Mutating a minibinder against a bacterial OB-fold protein

The surface covered by the binder was a stretch of β-strands and flanking loops on an OB-fold domain-containing protein from a Betaproteobacteria bacterium. It mixed hydrophobic side chains with threonines and arginines. The starting design, an 85-residue helical minibinder, lay across it mainly with its second and third helices.

Target sequence: MKIYRCVNCEESTVVQPAVCASCMGYEFELSEGPAEGTLLSFTTIRRAPAGINLISPYHVCVVEMDTGLRVTGVLEFADKEPELGQPVYELRQDGTQVHFSSSPNH

Starting binder sequence: SKELRKRLLERLKEAKEEAKSQGGDPNILILFKHAIAAVESEEFDYEEVIENLKKFAKLLKAMGSPDAERMKKMLEDIIEEFENQ

Predicted starting complex, target first:
């Protein structure tokens, strides 16, 4: 997962902001972050809207990465009902949307 | 109703603009993207959308940031306004 760290205050995010929300700085250092995290919260959307390129039903989730960074994304390829606290793995980034899987080999 | 759908859409777009003005945190913006798309869907279901907004408020709580707390409160105000329409 790509992680952007503000060079001034060291605040991190998964999408490069135009300006750091904490210190108003403009410079960020790019690094490769963890690929796995813990499912902290989720909700199931039963009918995907036409503009969302996902198979219904899908889950919108908050994942806590191993670094403590919390990321909002979607959970794909869940074979069964998601469980809070389960491990999840970065599948891909689609612009600002991070996609997670319940399987490490997906 | 058609008027209710239009008002809900306007309020959700206003909330998304507020999220952009406070820093544009993509973790927050993505929730409003999904909410707005659901209202714009041809299969729009008012009660289902309201229930999903409540679930998105819980996701904002799980984010735990000051920005997420502010947007959670704004979303809760929207839910209260539209819940019994």
């Amino acid at each position: 997962m790509k992680i952007y760290r503000c060079v001034n205050c060291e605040e991190s995010t998964v999408v490069q902001p135009a300006v750091c929300a904490s210190c108003m700085g403009y410079e960020f250092e790019l690094s490769e972050g963890p690929a796995e995290g813990t499912l902290l919260s989720f909700t199931t959307i039963r009918r995907a809207p036409a503009g969302i390129n996902l198979i219904s039903p899908y889950h919108v989730c908050v994942v806590e990465m191993d670094t403590g960074l919390r990321v909002t994304g979607v959970l794909e390829f869940a074979d069964k009902e998601p469980e809070l606290g389960q491990p999840v793995y970065e599948l891909r980034q689609d612009g600002t949307q991070v996609h997670f899987s319940s399987s490490p080999n997906h | 109703s058609k008027e209710l759908r239009k008002r809900l859409l306007e309020r959700l777009k206003e909330a998304k603009e507020e999220a952009k003005s406070q820093g544009g945190d993509p973790n927050i913006l993505i929730l409003f993207k999904h909410a707005i798309a659901a209202v714009e869907s041809e299969e729009f279901d008012y009660e289902e959308v309201i229930e999903n907004l409540k679930k998105f408020a819980k996701l904002l709580k799980a984010m735990g940031s000051p920005d997420a707390e502010r947007m959670k409160k704004m979303l809760e105000d929207i839910i209260e306004e539209f819940e019994n329409q």

All structures and all rises or falls in binding described here were computed, and none was checked by experiment. Each step introduced one or two binder mutations into the parent, meaning the best design up to that point, and was compared with that parent.

The first step, Ala37Gly, lowered computed binding. In the binder's second helix, Ala37 had rested against Pro49 and Ile52 of a target loop, whereas glycine only grazed Pro49 and Ala50. Removing the methyl group probably cost a snug hydrophobic contact, and glycine also tends to destabilize helices. The starting design remained the parent.

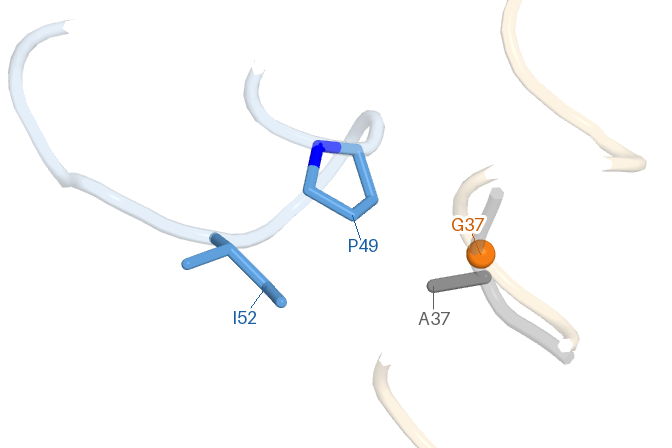
Ala37Gly beside target Pro49 and Ile52, with the old side chain in gray, the new one in orange and target residues in blue. Throughout, dashed lines are the polar contacts of just the one model drawn; the text counts only contacts that most of the models share.

With Leu31Ser + Lys55Ile, computed binding fell steeply. Leu31 in the second helix had touched target Thr72, and Lys55 in the third had touched target Thr43. The mutant could not be placed reliably on the target, so there were no new contacts to interpret. Either mutation could have been responsible, and both were dropped.

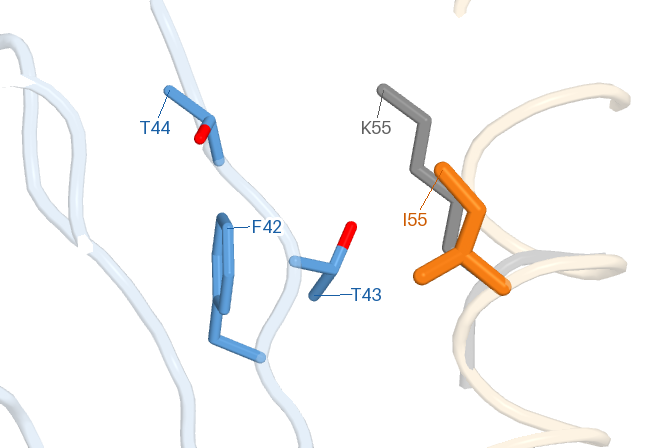
Lys55Ile with target Phe42, Thr43 and Thr44.

Pro26Thr + Ala62Asn left computed binding about level. Threonine kept the proline's contacts with target Val15 and Thr96. In the third helix, asparagine preserved the backbone hydrogen bond to target Arg70 and traded contact with target Val62 for a hydrogen bond to target Ser41. The exchange may have balanced out, and the pair was not kept.

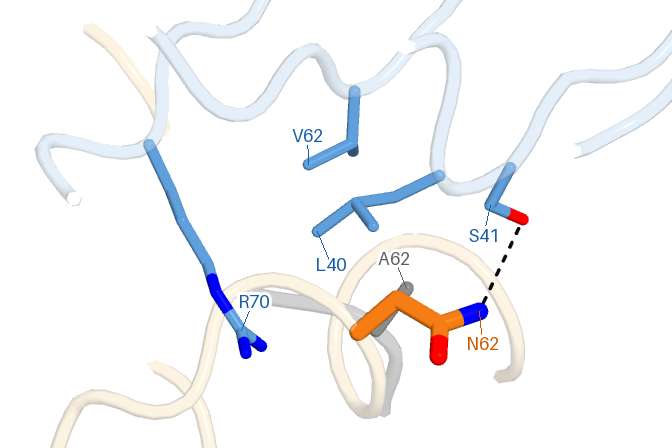
Ala62Asn among target Leu40, Ser41, Val62 and Arg70.

Ile30Thr also made little difference to computed binding. Ile30 had leaned on target Thr72 and Gln97, while the smaller threonine merely brushed Thr72 and Thr96. Binder His34 lost contact with target Ile52 as well. These contacts apparently contributed little, and the parent stood.

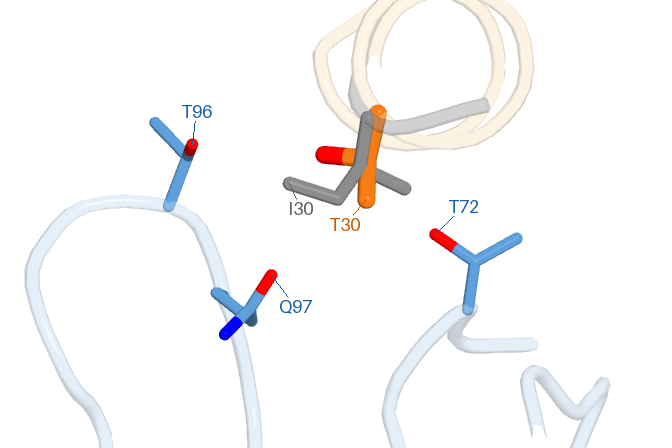
Ile30Thr near target Thr72, Thr96 and Gln97.

Leu59Tyr sent computed binding sharply down. From the third helix, Leu59 had nestled among Ser41, Phe42, Thr43, Val60 and Val62 on the target's strands. No dependable model of the complex emerged with tyrosine. Its rigid ring and hydroxyl group were probably too much for a site that fitted an aliphatic side chain, and it was discarded.

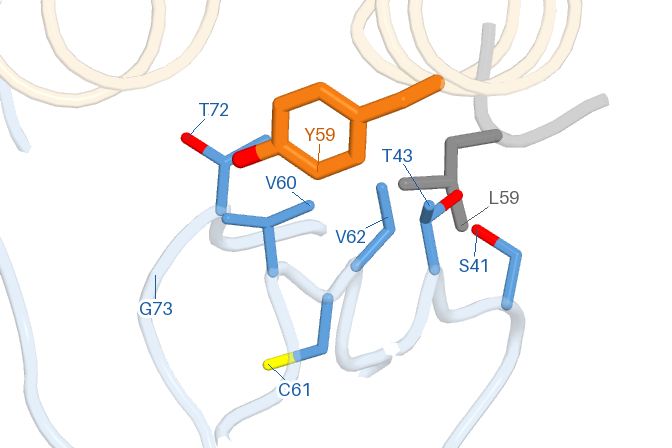
Leu59Tyr amid target Ser41, Thr43, Val60, Cys61, Val62, Thr72 and Gly73.

Computed binding went up with Asn52Asp. In the third helix, Asn52 had lain against target Ile45. Aspartate, similar in shape but negatively charged, formed a salt bridge with target Arg47 instead, while binder Glu43 lost its own bridge to that arginine. Pairing with a positive charge plausibly suited this position better than holding a polar amide against a hydrocarbon. This design became the parent.

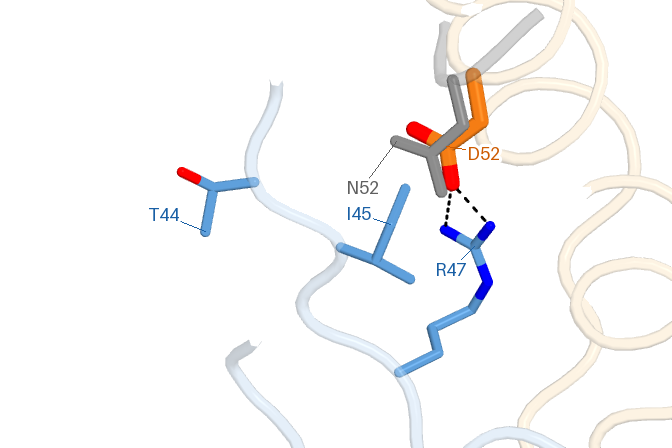
Asn52Asp with target Thr44, Ile45 and Arg47.

Glu43Arg brought a large drop in computed binding and was rejected. Glu43, in the loop between the second and third helices, had touched target Arg47 and hydrogen-bonded to the backbone of target Ala48. Arginine lost that bond and put its positive charge near Arg47, so repulsion likely contributed. Farther away, binder His34 lost its hydrogen bond to target Gln97, and binder Met63 lost contact with target Arg70.

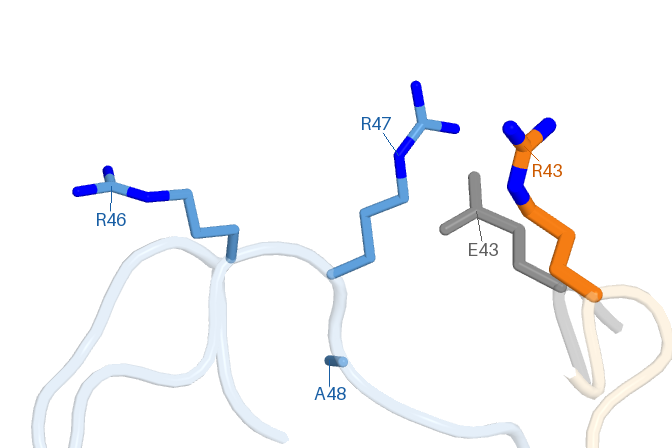
Glu43Arg beside target Arg46, Arg47 and Ala48.

For Asn27Asp + Leu31Ala, computed binding went down heavily. Asn27, early in the second helix, had hydrogen-bonded to both the backbone and the side chain of target Thr72. Aspartate, which lacks the amide's hydrogen donor, still touched Thr72 but made none of those bonds. Alanine lost the leucine's contact with Thr72, and binder Met63 came away from target Val62 and Arg70. The blame could not be divided between the mutations, and neither was retained.

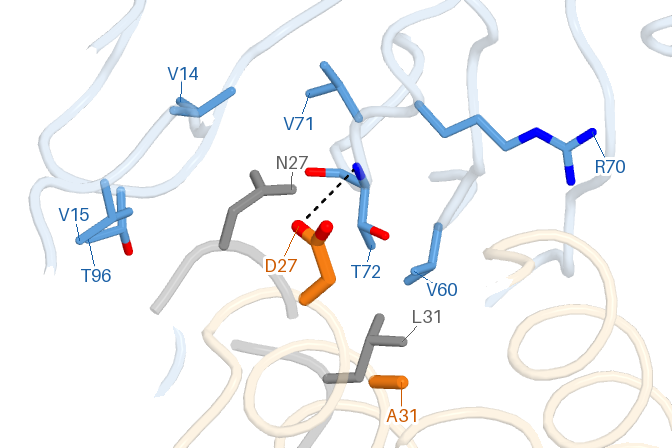
Asn27Asp + Leu31Ala with target Val14, Val15, Val60, Arg70, Val71, Thr72 and Thr96.

After Ser41Lys, computed binding was essentially unchanged. This binder loop serine had hydrogen-bonded to the backbone of target Ala48, whereas lysine only skimmed target Arg47. Binder Glu48 and Asp52 lost their salt bridges to Arg47, but Glu43 regained one, perhaps in compensation. The parent kept its serine.

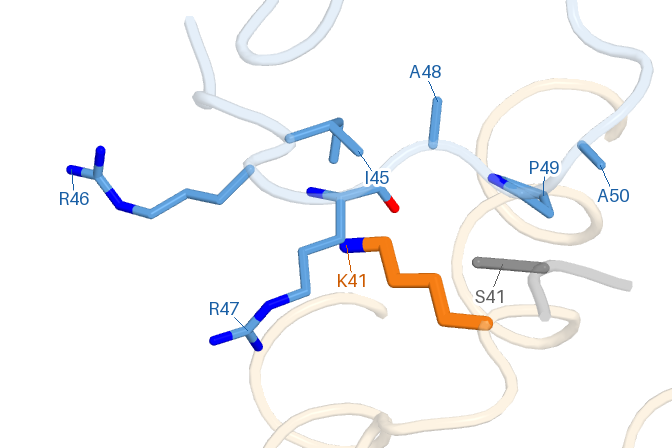
Ser41Lys along target Ile45, Arg46, Arg47, Ala48, Pro49 and Ala50.

Glu43Ser reduced computed binding by a wide margin and was set aside. Serine hydrogen-bonded to target Arg47 but lost the glutamate's bond to the Ala48 backbone, and the binder shifted on the target. Binder Pro26 left target Val15, Leu31 left target Thr72, and Asn27 lost a backbone hydrogen bond to Thr72. New contacts from binder Asn27 and Ile30 evidently did not make up for the displacement.

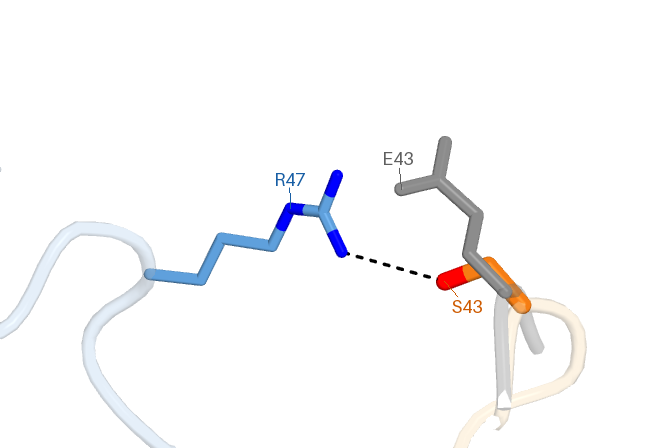
Glu43Ser near target Arg47, with the old binder overlaid on the new pose.

Lys33Arg likewise took computed binding far down. Like the lysine in the second helix, arginine touched target Ile52, and it added a hydrogen bond to the backbone of target Ala50. However, the binder moved, again losing the contacts of Pro26 with target Val15 and of Leu31 with Thr72, along with Asn27's backbone bond to Thr72. A substitution that preserved charge thus seemed to gain a local bond at the expense of the overall fit. It was not kept.

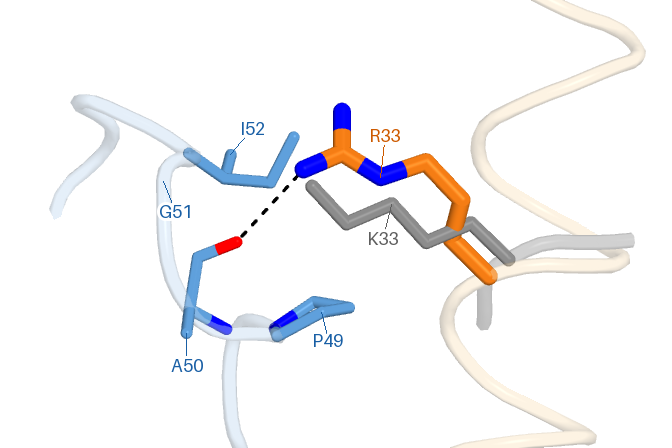
Lys33Arg with target Pro49, Ala50, Gly51 and Ile52, the old binder being overlaid on the new pose.

Computed binding held steady with Glu43Ile + Glu48Asp. Isoleucine made only glancing contact with target Arg47, the shorter aspartate in the third helix had no lasting partner, and the salt bridges from binder positions 48 and 52 both disappeared. The contacts did not explain why this was tolerated when arginine and serine at position 43 were not. Glutamate there was evidently not indispensable, but the parent stayed as it was.

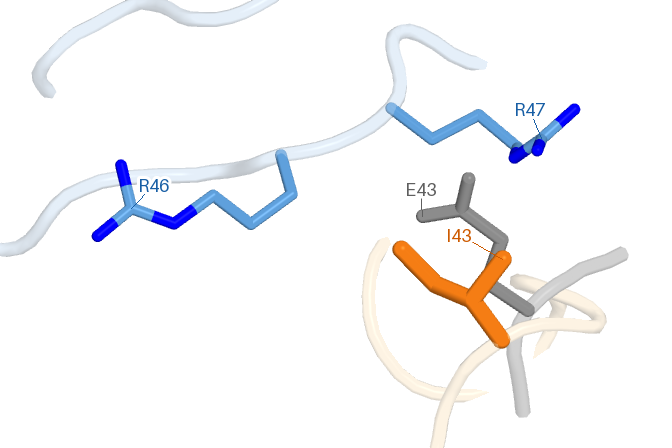
Glu43Ile beside target Arg46 and Arg47, with the old binder overlaid on the new pose.

Ile28Asn + Ala62Val raised computed binding. Position 28, in the second helix, hardly reached target Thr72 before or after. Valine at binder position 62 kept the contact with target Val62 and the backbone bond to Arg70, and also reached target Leu40 and Ser41. Binder Ile30 picked up target Gly73. Added hydrophobic coverage by the valine was a plausible cause, although neither mutation was tested alone. Both passed into the new parent.

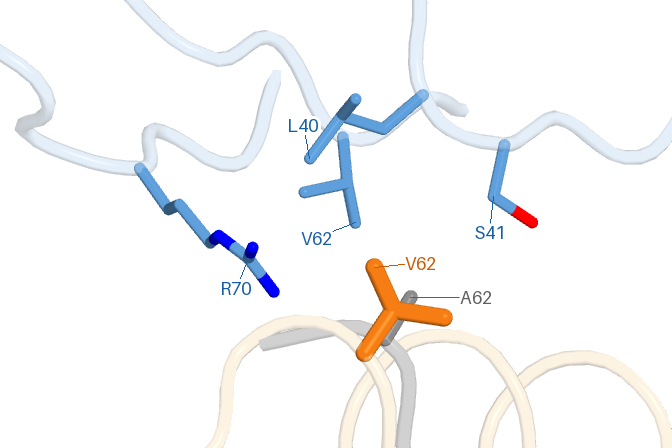
Ala62Val among target Leu40, Ser41, Val62 and Arg70.

Under Asp25Val, computed binding went down steeply. Asp25, in the loop before the second helix, had been in faint contact with target Thr13. Valine pressed closer to it, but binder Asn27 and Ile30 lost their close fit against target Thr72, and Ile30 also left Gly73. The new contact may have unseated the start of the helix, and the mutation was dropped.

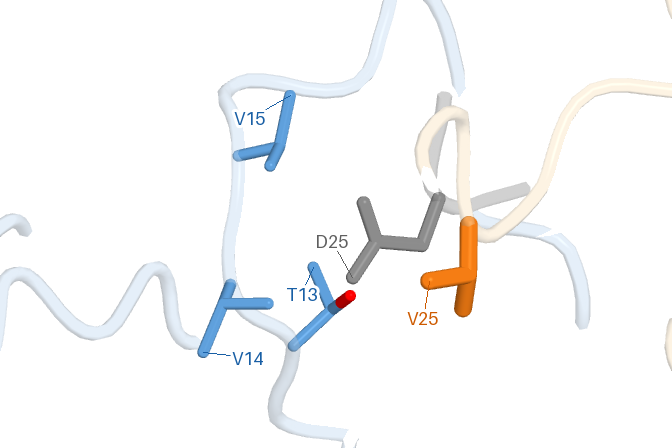
Asp25Val next to target Thr13, Val14 and Val15.

Asp25Leu produced no clear change in computed binding and was not adopted. Leucine reached target Thr13 and Ala21, while binder Ile30 lost target Gly73 and His34 lost its hydrogen bond to target Tyr58. The contacts with Thr72 survived. Since leucine also removed the charge, valine's penalty more likely came from its shape, which branches right beside the backbone.

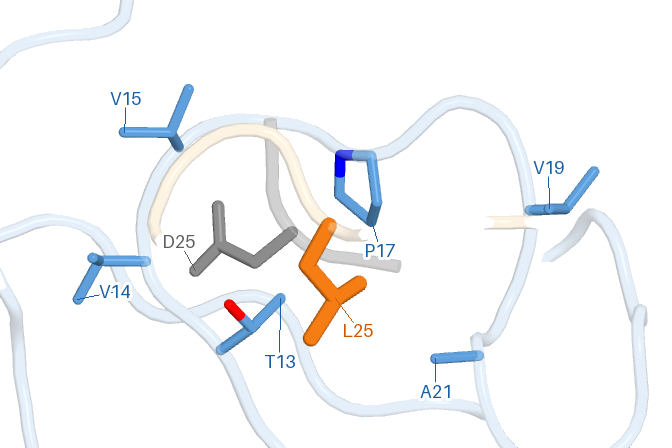
Asp25Leu with target Thr13, Val14, Val15, Pro17, Val19 and Ala21.

Asn27Lys caused a large fall in computed binding. Asparagine had touched target Val14, Val15 and Thr72 and hydrogen-bonded to the Thr72 backbone. Lysine lay against Val14 and Val71 without that bond, binder Ile30 lost target Thr72 and Gly73, and Ala37 lost a backbone bond to target Ala50. Together with the earlier aspartate variant, this suggested that the site suited a short, neutral amide. Asn27 stayed.

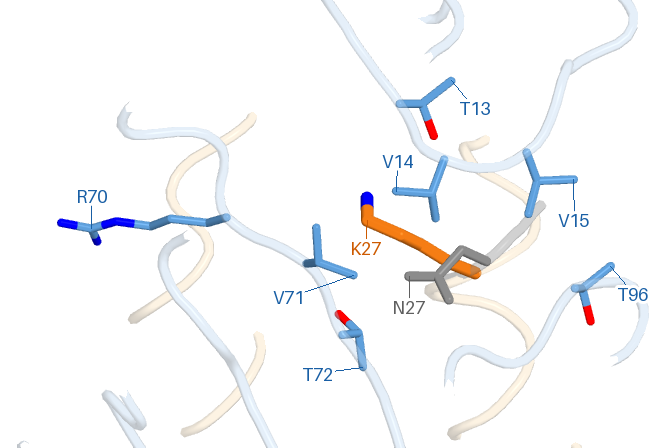
Asn27Lys amid target Thr13, Val14, Val15, Arg70, Val71, Thr72 and Thr96.

Leu59Met neither raised nor lowered computed binding appreciably. Methionine kept the leucine's partners and added target Thr43 and Cys61, while binder Glu48, Phe56 and Val62 loosened against target Arg47, Ile45 and Ser41, respectively. A flexible hydrophobic chain could apparently adapt where tyrosine had not. The parent retained leucine.

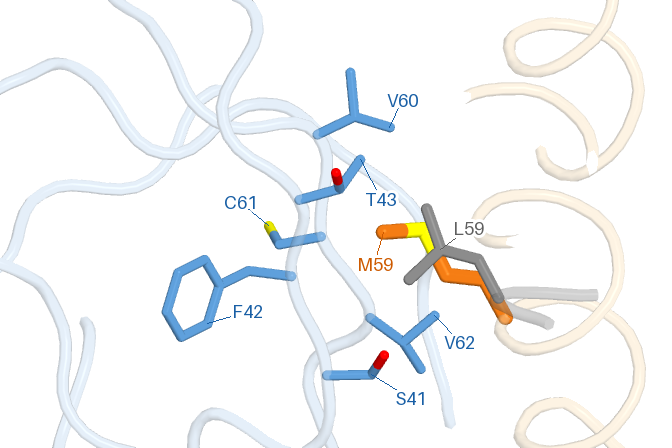
Leu59Met among target Ser41, Phe42, Thr43, Val60, Cys61 and Val62.

With Ala38Leu, computed binding went up. Ala38, in the second helix, had made no stable contact with the target, but leucine reached target Ile45, a residue also touched by binder Phe56. Binder Leu59 gained target Cys61, although Ile30 lost Thr72 and Gly73, and His34 lost its bond to Tyr58. Burying more of the hydrophobic Ile45 probably outweighed those losses. This design became the parent.

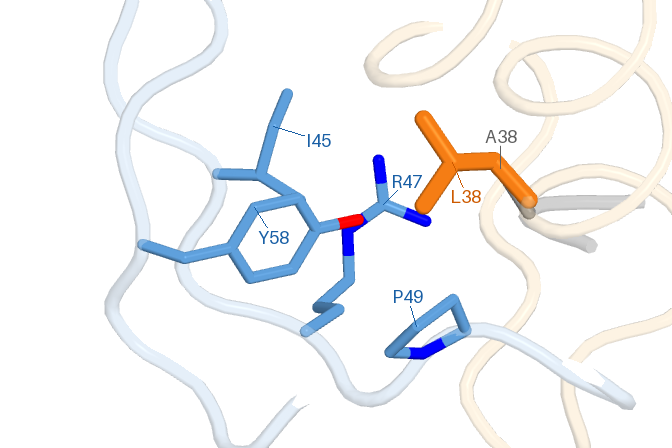
Ala38Leu with target Ile45, Arg47, Pro49 and Tyr58.

Gly24Tyr moved computed binding down. The loop glycine had just grazed target Ala21, and tyrosine found no consistent partner. Binder Ile30 regained target Thr72 and Gly73, but Asn27 lost hydrogen bonds to Thr72. The loop may have needed glycine's flexibility to position Asn27, and the mutation was discarded.

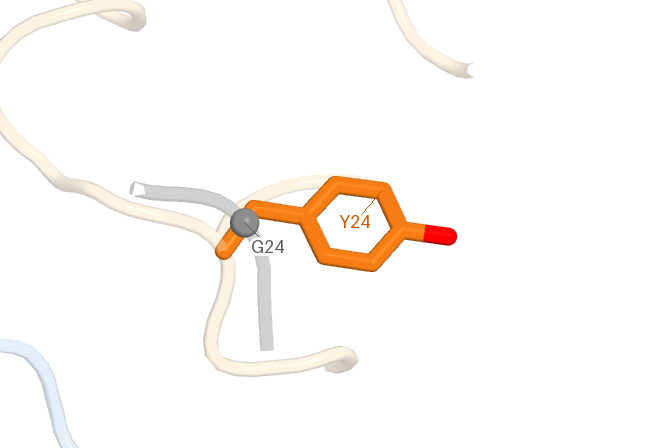
Gly24Tyr, with no target residue near enough to be drawn.

The best design overall was therefore the parent carrying Ile28Asn + Ala38Leu + Asn52Asp + Ala62Val. Its computed binding was far above that of the starting design, and its interface was predicted with confidence.

Final binder sequence: SKELRKRLLERLKEAKEEAKSQGGDPNNLILFKHAIALVESEEFDYEEVIEDLKKFAKLLKVMGSPDAERMKKMLEDIIEEFENQ

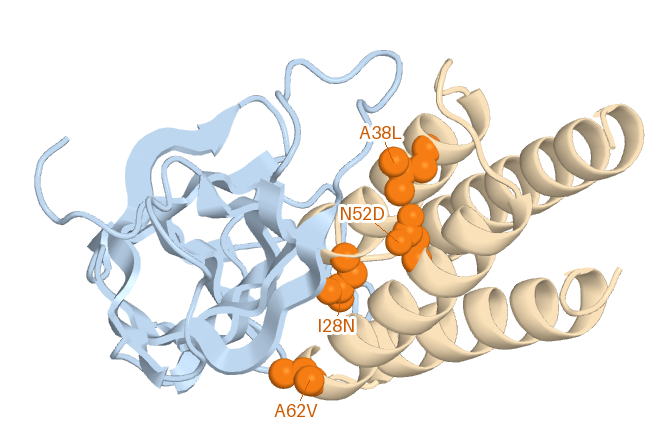
The whole final complex, with the target in pale blue, the binder in pale orange and the side chains that differ from the start as orange spheres.

Taken together, the predictions favored hydrophobic coverage of the target's strands. That meant leucine or methionine at binder position 59, over target Val60 and Val62, and leucine at 38 beside Phe56, over target Ile45. Valine at 62, reaching target Leu40, belonged to a favorable pair with Asn28. Against the target's loop at Pro49 and Ile52, alanine at binder position 37 and lysine at 33 were preferred to the alternatives tried.

On the polar side, the predictions favored asparagine at binder position 27, hydrogen-bonded to target Thr72, and acidic side chains facing target Arg47, notably aspartate at 52, though individual salt bridges could be lost without penalty. They disfavored tyrosine at 59 or 24, glycine at 37, valine at 25, lysine at 27, arginine at 33, and arginine or serine at 43. Both pairs that shrank Leu31 also fared badly. Above all, they favored side chains that added contact while leaving the second helix seated, with Asn27 anchored on target Thr72.